# Editing an antibody Fv against an ASCH domain-containing protein

The target was an ASCH domain-containing protein from Alphaproteobacteria, possibly a single domain of it. All structures and binding effects described here were computed, not measured.

Target sequence: MDGSGNDWRSLESFAFGDSPDMADRLLGFVLSGAKTATCWSVRDGQQTEIGKRMVVNDGAGQPRAVIETVSLEQLRFNEVGWTFALAEGEGDECLEDWREGHRAYFTRNGGFAPDMMLWCERFRLVETLDAKTLGEGARR

Starting Fv: VH: QITLKESGPTLVKPTQTLTLTCTVSGFSHLSTEVHWIRQPPGKALEWLGVIDFLGDTDYNAAFMSRLTITKDNSKNQVVLTMNNMDPVDTATYYCARWRLLLLQFRYWGQGTLVTVSS VL: DIQMTQSPSSLSASVGDRVTITCKASQDIGNRLAWYQQKPGKAPKLLIYDATIRLTGVPDRFSGSGYGTDFTFTISSLQPEDIATYFCQQYNNNSSTFGQGTKLEIK

Here is the predicted structure of the unmutated complex.
Amino acid sequence: MDGSGNDWRSLESFAFGDSPDMADRLLGFVLSGAKTATCWSVRDGQQTEIGKRMVVNDGAGQPRAVIETVSLEQLRFNEVGWTFALAEGEGDECLEDWREGHRAYFTRNGGFAPDMMLWCERFRLVETLDAKTLGEGARR
Amino acid sequence: QITLKESGPTLVKPTQTLTLTCTVSGFSHLSTEVHWIRQPPGKALEWLGVIDFLGDTDYNAAFMSRLTITKDNSKNQVVLTMNNMDPVDTATYYCARWRLLLLQFRYWGQGTLVTVSS
Amino acid sequence: DIQMTQSPSSLSASVGDRVTITCKASQDIGNRLAWYQQKPGKAPKLLIYDATIRLTGVPDRFSGSGYGTDFTFTISSLQPEDIATYFCQQYNNNSSTFGQGTKLEIK
Repeated sequence: MDGSGNDWRSLESFAFGDSPDMADRLLGFVLSGAKTATCWSVRDGQQTEIGKRMVVNDGAGQPRAVIETVSLEQLRFNEVGWTFALAEGEGDECLEDWREGHRAYFTRNGGFAPDMMLWCERFRLVETLDAKTLGEGARR
Repeated sequence: QITLKESGPTLVKPTQTLTLTCTVSGFSHLSTEVHWIRQPPGKALEWLGVIDFLGDTDYNAAFMSRLTITKDNSKNQVVLTMNNMDPVDTATYYCARWRLLLLQFRYWGQGTLVTVSS
Repeated sequence: DIQMTQSPSSLSASVGDRVTITCKASQDIGNRLAWYQQKPGKAPKLLIYDATIRLTGVPDRFSGSGYGTDFTFTISSLQPEDIATYFCQQYNNNSSTFGQGTKLEIK
């Protein structure tokens, strides 16, 4: 039934970013409603499809949110526009802020090129999962 | 364009409490993370603390006993309160925005000089 | 606490000269080092992050190198507008710390 509390436990899970601290912060933007988009290099493969639900973990690996893919497209890095960058909800005030941050990120994570291909996803927050719904906190 | 502007008194007497306000424009309050950093005349910058977009704070251990950072999302303001000021606390006080993926302070206010003397 | 030792504390050079400033970290910080420029009466301005990466818009004459504990900042051909104090900053842990700075003057 839709109120079982176990529906999300069978979903694939992931954490945003490349460190526990970054995962916590990016998840926080999702939970606040600011972040509704994400991107990654096409070299890492297609990780989702429209309608797929996934669990977002925090930096400690604990499930905190369920998201659903709303749209998915491929764009070159230098073709990403402000509308998508703003939807990433990471506090960028202009497109150049987004580009500088992502250049830094991709440089640290597998290499950067201005024309690299990205999977660009829009998603919605379906459900938040708090520590009490995960059972006993000592099980970490 | 992102701007930050510090405001508050420029002269404070020893033992008084300093209150400085950082007004942030061009940001969504849902993504605002503001740090306070000071620079005594002719000396290195000193990180004081941070308040993140959720209102969670962290402080430099050297200052944490007399330092409080709060925010007012309705006014896009972040407030630094520092108790028991001493002449050695004379410095230019900056607020700055840290950028997550860059891991750096990309945007700084112009700073305000606070002089602590009788 | 990670301490940053910067040298020299001041430097005088002519337009066109190559300028080199160093920072040493008290422990291994990988590439988590930035270089800032601060002109008198102004807020600091980020030039280089992750030890070697220029922020977009920063002129090519500015460069950084190093990894671990020893880092170098270079201005390949000094320009009049480069008069400033330059300092490094480590961000390998939660306690960001700054070098004391190098005041650069033109002869």

Residues are numbered sequentially along each chain, without an antibody numbering scheme.

In the starting design, heavy-chain L100 and L101 in CDR-H3 lay against the target's helices, the first on M22, R25, L26 and F29, the second on M22, G101, H102 and Y105. Heavy-chain E33 and W98 met target R25, while heavy-chain S31, R97 and R99 hydrogen-bonded to the backbone of the target's G89–E93 loop. The light chain sat along the target helix bearing E100, R103 and R108.

Each candidate was built from and compared with the template, meaning the best design so far.

## 1. Heavy-chain S31N/L100V

Once heavy-chain S31N/L100V was made, the binder was predicted to grip the target more tightly than the starting design did. In CDR-H1, N31 kept serine's hydrogen bond to the target G89 backbone and added packing against target F29, A34 and G89–G91. In CDR-H3, the shorter V100 gave up target M22 but stayed on R25, L26 and F29. Heavy-chain L30 also gained a backbone hydrogen bond to target S32. Fuller coverage of the loop may have helped, though neither edit was tested alone. This candidate became the template.

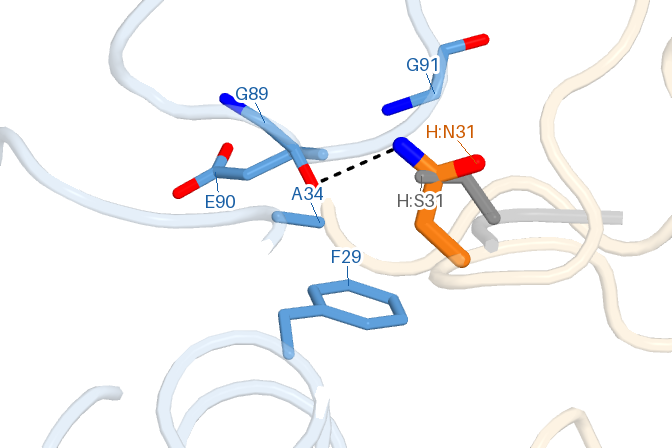
Heavy-chain S31N, with the old side chain in gray, the new one in orange, and target F29, A34 and G89–G91 in blue. Only one of the repeated predictions is pictured each time, with dashes for its possible hydrogen bonds; only those that persist from model to model count as bonds in the text.

## 2. Heavy-chain L30E/L102H

When heavy-chain L30E/L102H was introduced, what we saw was far looser predicted binding. L30 in CDR-H1 had rested on target S32, and the backbone of L102 in CDR-H3 had bonded to target R108. The edited Fv could not be placed reliably, so its contacts offered no explanation. Both edits were dropped.

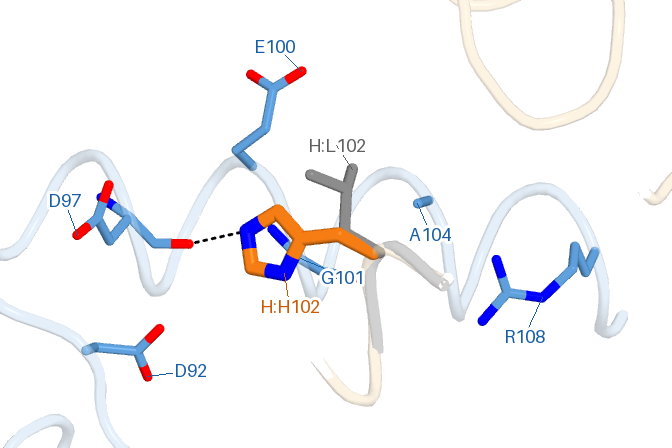
Heavy-chain L102H with target D92, D97, E100, G101, A104 and R108.

## 3. Heavy-chain L30T/L101I

What heavy-chain L30T/L101I did, basically, was sharply reduce predicted binding. T30 only grazed target S32, and neighboring heavy-chain N31 lost target A34 and G89. I101 kept target G101, Y105 and R108 but no longer reached M22 or H102. Isoleucine branches closer to the backbone than leucine, which may have made it a poorer bridge between the helices. The template stood.

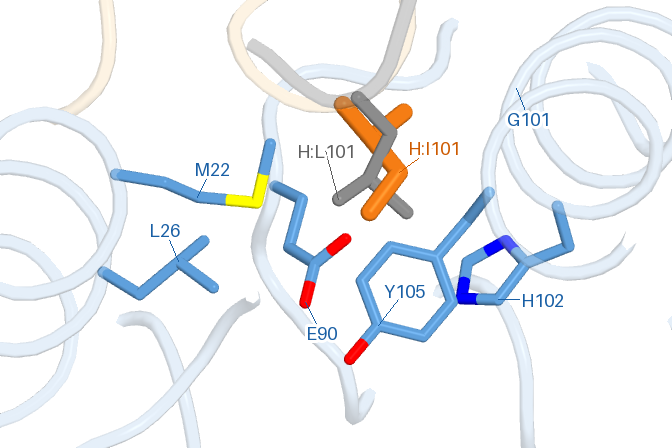
Heavy-chain L101I with target M22, L26, G101, H102 and Y105.

## 4. Heavy-chain N31I/L102Y

The model output for heavy-chain N31I/L102Y was severely impaired binding. No dependable bound structure emerged. Isoleucine removed the polar side chain beside target G89, and tyrosine added bulk where the CDR-H3 backbone had bonded to target R108. Either could have been responsible, and neither was kept.

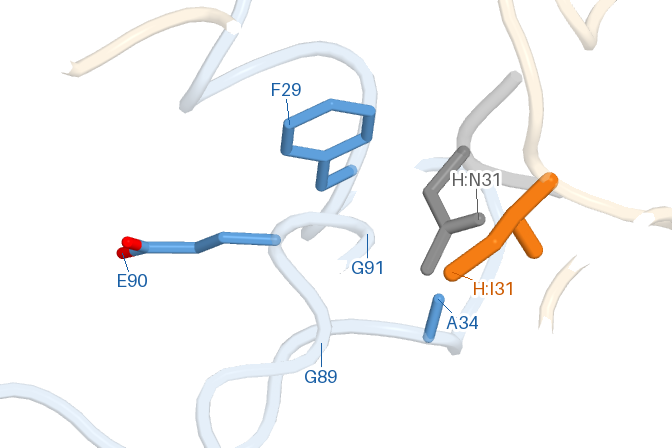
Heavy-chain N31I with target F29, A34 and G89–G91.

## 5. Heavy-chain W98E / light-chain L55H

With heavy-chain W98E and light-chain L55H, the candidate ranked far below the template in predicted binding. W98 in CDR-H3 had lain against target R25, and L55 in CDR-L2 against target E100. The new arrangement was too uncertain to read. Glutamate can pair with arginine, but it lacks the broad aromatic face that R25 may have favored here. The template was unchanged.

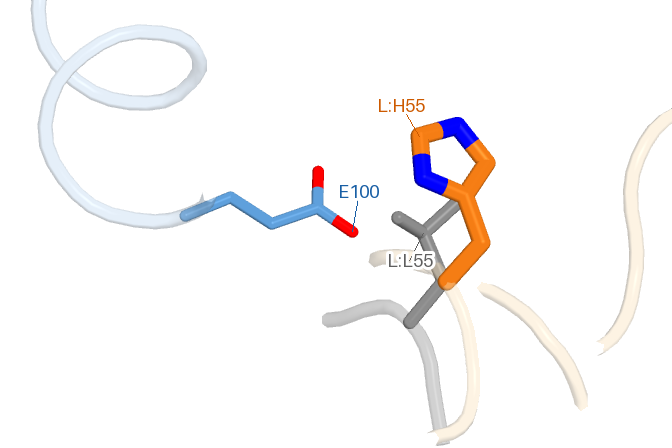
Light-chain L55H with target E100.

## 6. Heavy-chain V100I/Y107V

As for heavy-chain V100I/Y107V, modelled binding suffered. I100 regained target M22 while keeping valine's contacts. At the end of CDR-H3, however, Y107 had packed against and hydrogen-bonded to target E93 and D97, and V107 made no lasting contact. Losing a hydroxyl donor beside these acidic residues plausibly outweighed the added packing. The pair was discarded.

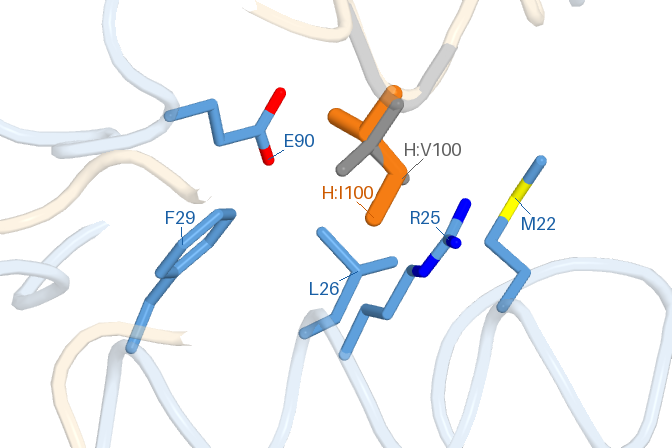
Heavy-chain V100I with target M22, R25, L26, F29 and E90.

## 7. Heavy-chain L30V / light-chain L55N

Once heavy-chain L30V and light-chain L55N were made, the binder was expected to grip more loosely than the template. Heavy-chain V30 lost hold of target S32, and light-chain N55 only brushed target E100. As with L30T, heavy-chain N31 lost target A34 and G89, suggesting that leucine helped position CDR-H1. New CDR-H3 contacts apparently did not compensate, and the template stayed.

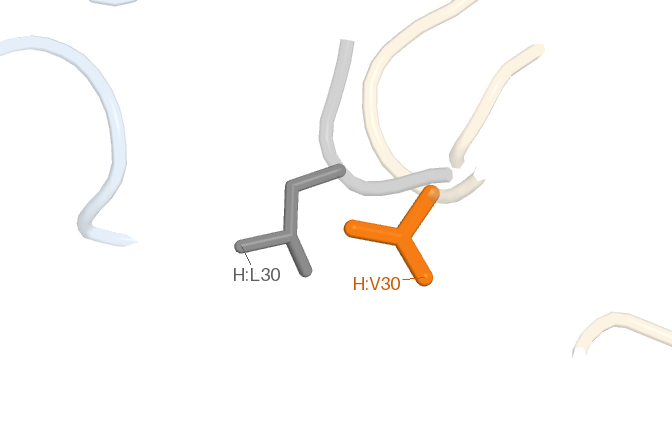
Heavy-chain L30V, with the old binder laid onto the new pose and no target residue close enough to draw.

## 8. Heavy-chain L102I / light-chain T56S

Introducing heavy-chain L102I and light-chain T56S gave much looser computed binding. Heavy-chain I102 touched target E100 but lost the backbone bond to target R108, and adjacent heavy-chain L101 came off target Y105. In CDR-L2, S56 kept threonine's bonds to target E100 but not to R103. Branching near the backbone may have disturbed CDR-H3, although the edits could not be separated. Neither was carried forward.

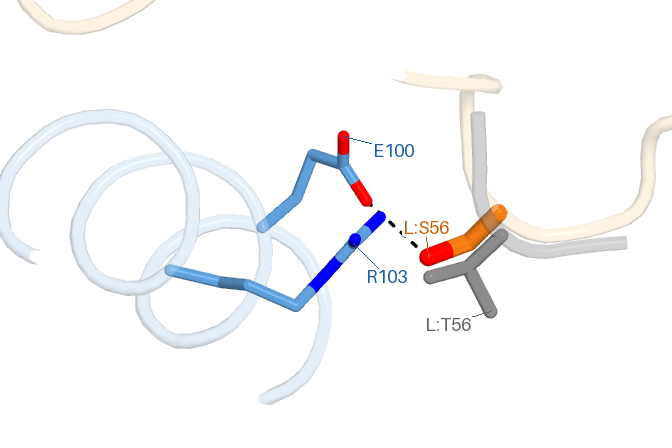
Light-chain T56S with target E100 and R103.

## 9. Heavy-chain W98L / light-chain R54N

What heavy-chain W98L and light-chain R54N did was reduce predicted binding. Heavy-chain L98 scarcely reached target R25, hinting that a smaller hydrophobic group could not replace the tryptophan ring. In CDR-L2, N54 preserved the hydrogen bond to target R103, which came from the binder's backbone. The template was retained.

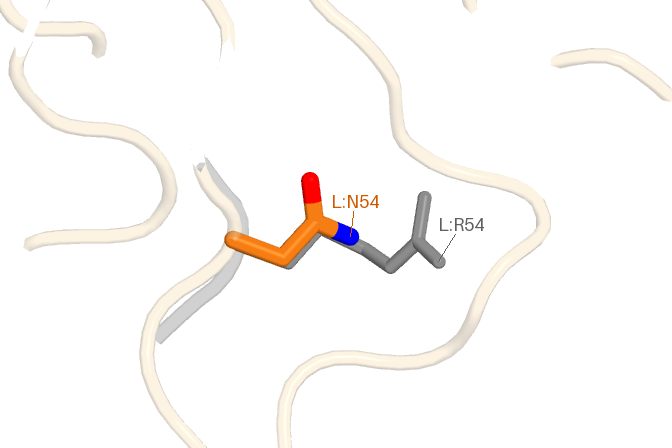
Light-chain R54N, with no target residue near enough to be shown.

## 10. Heavy-chain R99I/L103Q

For heavy-chain R99I/L103Q, the model returned essentially unaltered binding. In CDR-H3, I99 gave up arginine's salt bridge to target D92 and its hydrogen bonds to the target E90 and G91 backbone. Q103 replaced leucine's packing on target R108 with a hydrogen bond and touched target M22, while heavy-chain R97 gained a salt bridge to target E93. Gains and losses may have cancelled. The edits were not adopted.

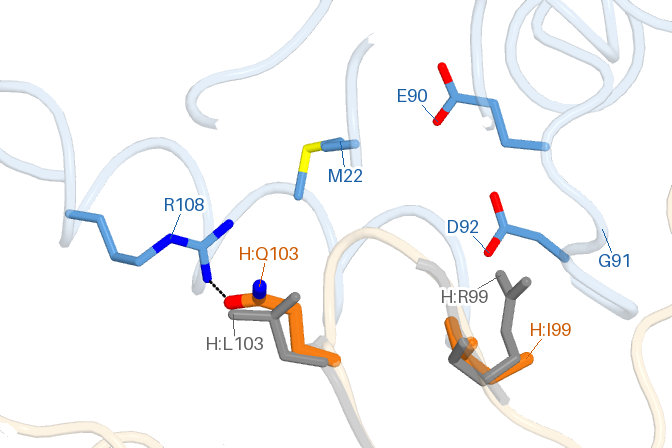
Heavy-chain R99I/L103Q with target M22, E90–D92 and R108.

## 11. Heavy-chain W98D / light-chain I53T

With heavy-chain W98D and light-chain I53T, the candidate was predicted to rank well below the template. Heavy-chain W98 had covered target R25, and I53 in CDR-L2 had leaned on target T107. No trustworthy pose was found for their replacements. The result echoed W98E, again suggesting that an acid was a poor substitute for the ring. Both edits were set aside.

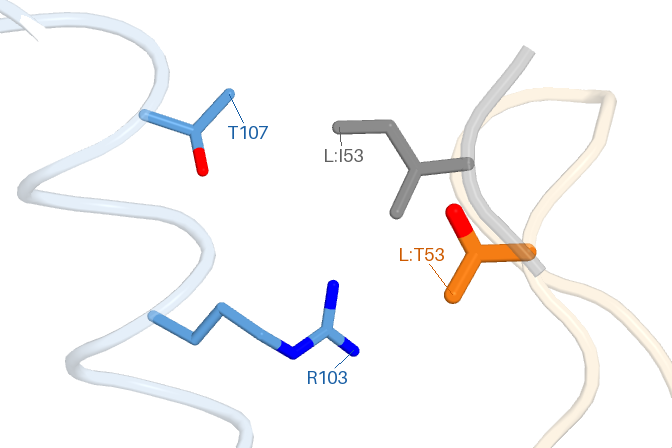
Light-chain I53T with target R103 and T107.

## 12. Heavy-chain E33Q/R99S

In the case of heavy-chain E33Q/R99S, predicted binding was about the same. In CDR-H1, Q33 exchanged the salt bridge with target R25 for a hydrogen bond and packing. Heavy-chain S99 no longer held the target loop, but heavy-chain T3 and F27 picked up contacts with target E93. The salt bridges at the edited positions thus seemed dispensable, at least when other contacts formed. The template did not change.

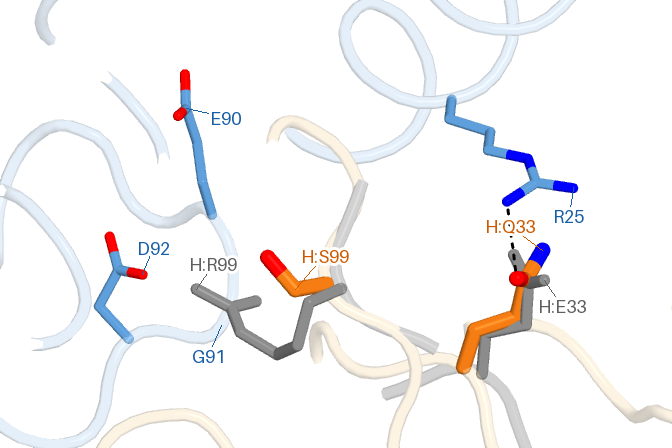
Heavy-chain E33Q/R99S with target R25 and E90–D92.

## 13. Heavy-chain F53V / light-chain N94T

Once heavy-chain F53V and light-chain N94T were made, the modelled grip was tighter than the template's. In CDR-H2, V53 still lay on target G28 and F29, and neighboring L54 now settled on target G28, L31 and S32. Glycine leaves a helix surface open to close approach, which the smaller valine may have allowed. Position 94 in CDR-L3 only skimmed target D21 before and after, though a contribution could not be excluded. This candidate became the template.

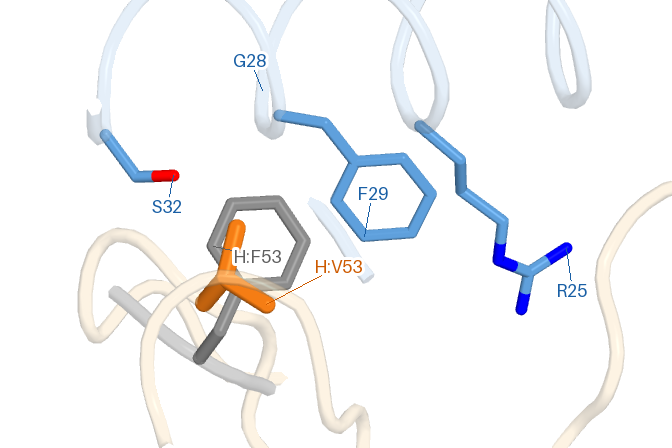
Heavy-chain F53V with target R25, G28, F29 and S32.

## 14. Heavy-chain T32R / light-chain L55F

When heavy-chain T32R and light-chain L55F went in, we saw looser predicted binding. In CDR-H1, T32 had made no stable contact, whereas arginine bonded to the target G91 backbone and formed a salt bridge with target E93. Meanwhile, heavy-chain L30 lost target S32 and heavy-chain N31 lost target F29. Light-chain F55 rested on target E100 as leucine had. The new salt bridge may have come at the expense of CDR-H1's fit. Neither edit was kept.

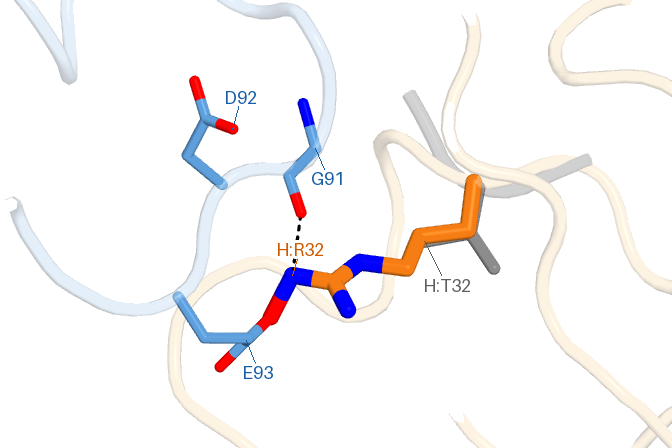
Heavy-chain T32R with target G91, D92 and E93.

## 15. Heavy-chain N31T/R99K

What heavy-chain N31T/R99K did, in essence, was boost predicted binding. T31 lost target A34 and the hydrogen bond to G89, but packed against target F29 and G89–G91. K99 kept the salt bridge to target D92, lost the one to D97 and the bond to E90, and instead packed on D97 and bonded to its backbone. Heavy-chain L101 traded target M22 for L26. These exchanges did not clearly explain the gain. Both edits entered the template.

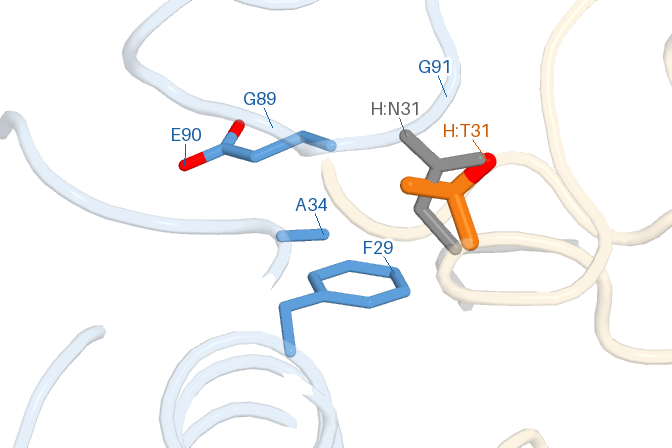
Heavy-chain N31T with target F29, A34 and G89–G91.

## 16. Heavy-chain R97Y / light-chain D50K

The model output for heavy-chain R97Y and light-chain D50K was greatly impaired binding. In CDR-H3, Y97 kept a hydrogen bond to the target G91 backbone but lost the packing there. In CDR-L2, K50 put a positive charge against target R108, where aspartate had formed a salt bridge, and heavy-chain L102 also lost its bond to R108. Charge repulsion was a plausible cause, though not isolated. The template stood.

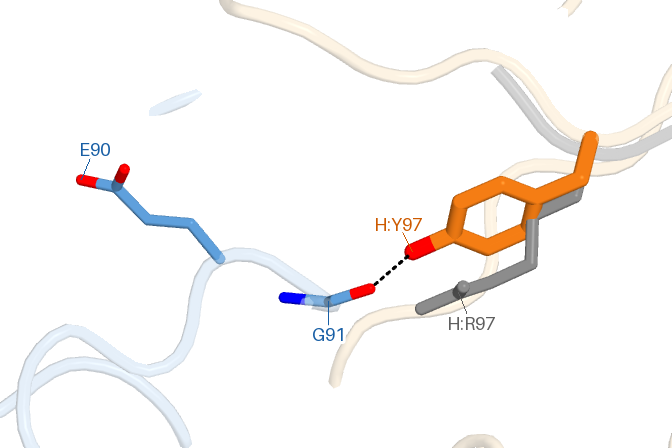
Heavy-chain R97Y with target E90 and G91.

## 17. Heavy-chain L54I/V100A

With heavy-chain L54I/V100A, the candidate fell below the template in computed binding. I54 kept target G28 and L31 but lost S32. A100 made only glancing contact with target R25, L26 and F29, where valine had packed, so a methyl group was probably too small for this largely hydrophobic patch. The edits were dropped.

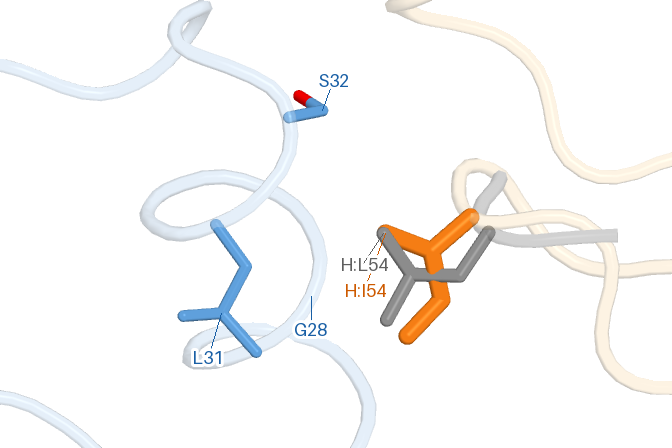
Heavy-chain L54I with target G28, L31 and S32.

## The final design

Candidate 15 was the best overall, and its predicted binding was far better than that of the starting design. It carried heavy-chain S31T/F53V/R99K/L100V and light-chain N94T, and its interface was modelled with confidence.

Final Fv: VH: QITLKESGPTLVKPTQTLTLTCTVSGFSHLTTEVHWIRQPPGKALEWLGVIDVLGDTDYNAAFMSRLTITKDNSKNQVVLTMNNMDPVDTATYYCARWKVLLLQFRYWGQGTLVTVSS VL: DIQMTQSPSSLSASVGDRVTITCKASQDIGNRLAWYQQKPGKAPKLLIYDATIRLTGVPDRFSGSGYGTDFTFTISSLQPEDIATYFCQQYNNTSSTFGQGTKLEIK

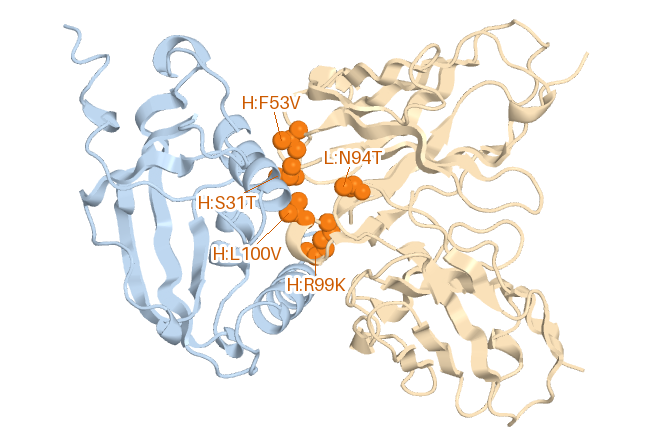
The final complex, with the target in pale blue, the binder in pale orange and the side chains that differ from the start as orange spheres.

## What this target wants from a binder

Because edits came in pairs, single-position preferences remain inferences. On the target's M22–S32 helix, the predictions favored compact hydrophobic side chains: valine at heavy-chain 53 and 100, and leucine at 30 and 54. Alanine at heavy-chain 100 appeared too small. They also favored heavy-chain W98 against target R25, and leucines at heavy-chain 101 and 102 along the helix bearing target Y105 and R108.

Around the target's acidic G89–E93 loop and D97, they favored a small polar residue at heavy-chain 31, with heavy-chain R97 and Y107 as hydrogen-bond donors. Heavy-chain 99 tolerated varied side chains, with lysine alongside T31 faring best. On the light chain, they favored keeping D50 opposite target R108, and L55 and T56 beside target E100.

The predictions argued against replacing heavy-chain W98, especially with an acid, against changing heavy-chain L30, L101 or L102, and against a positive charge at light-chain 50. Overall, they appeared to favor close packing and well-seated CDR loops over additional salt bridges.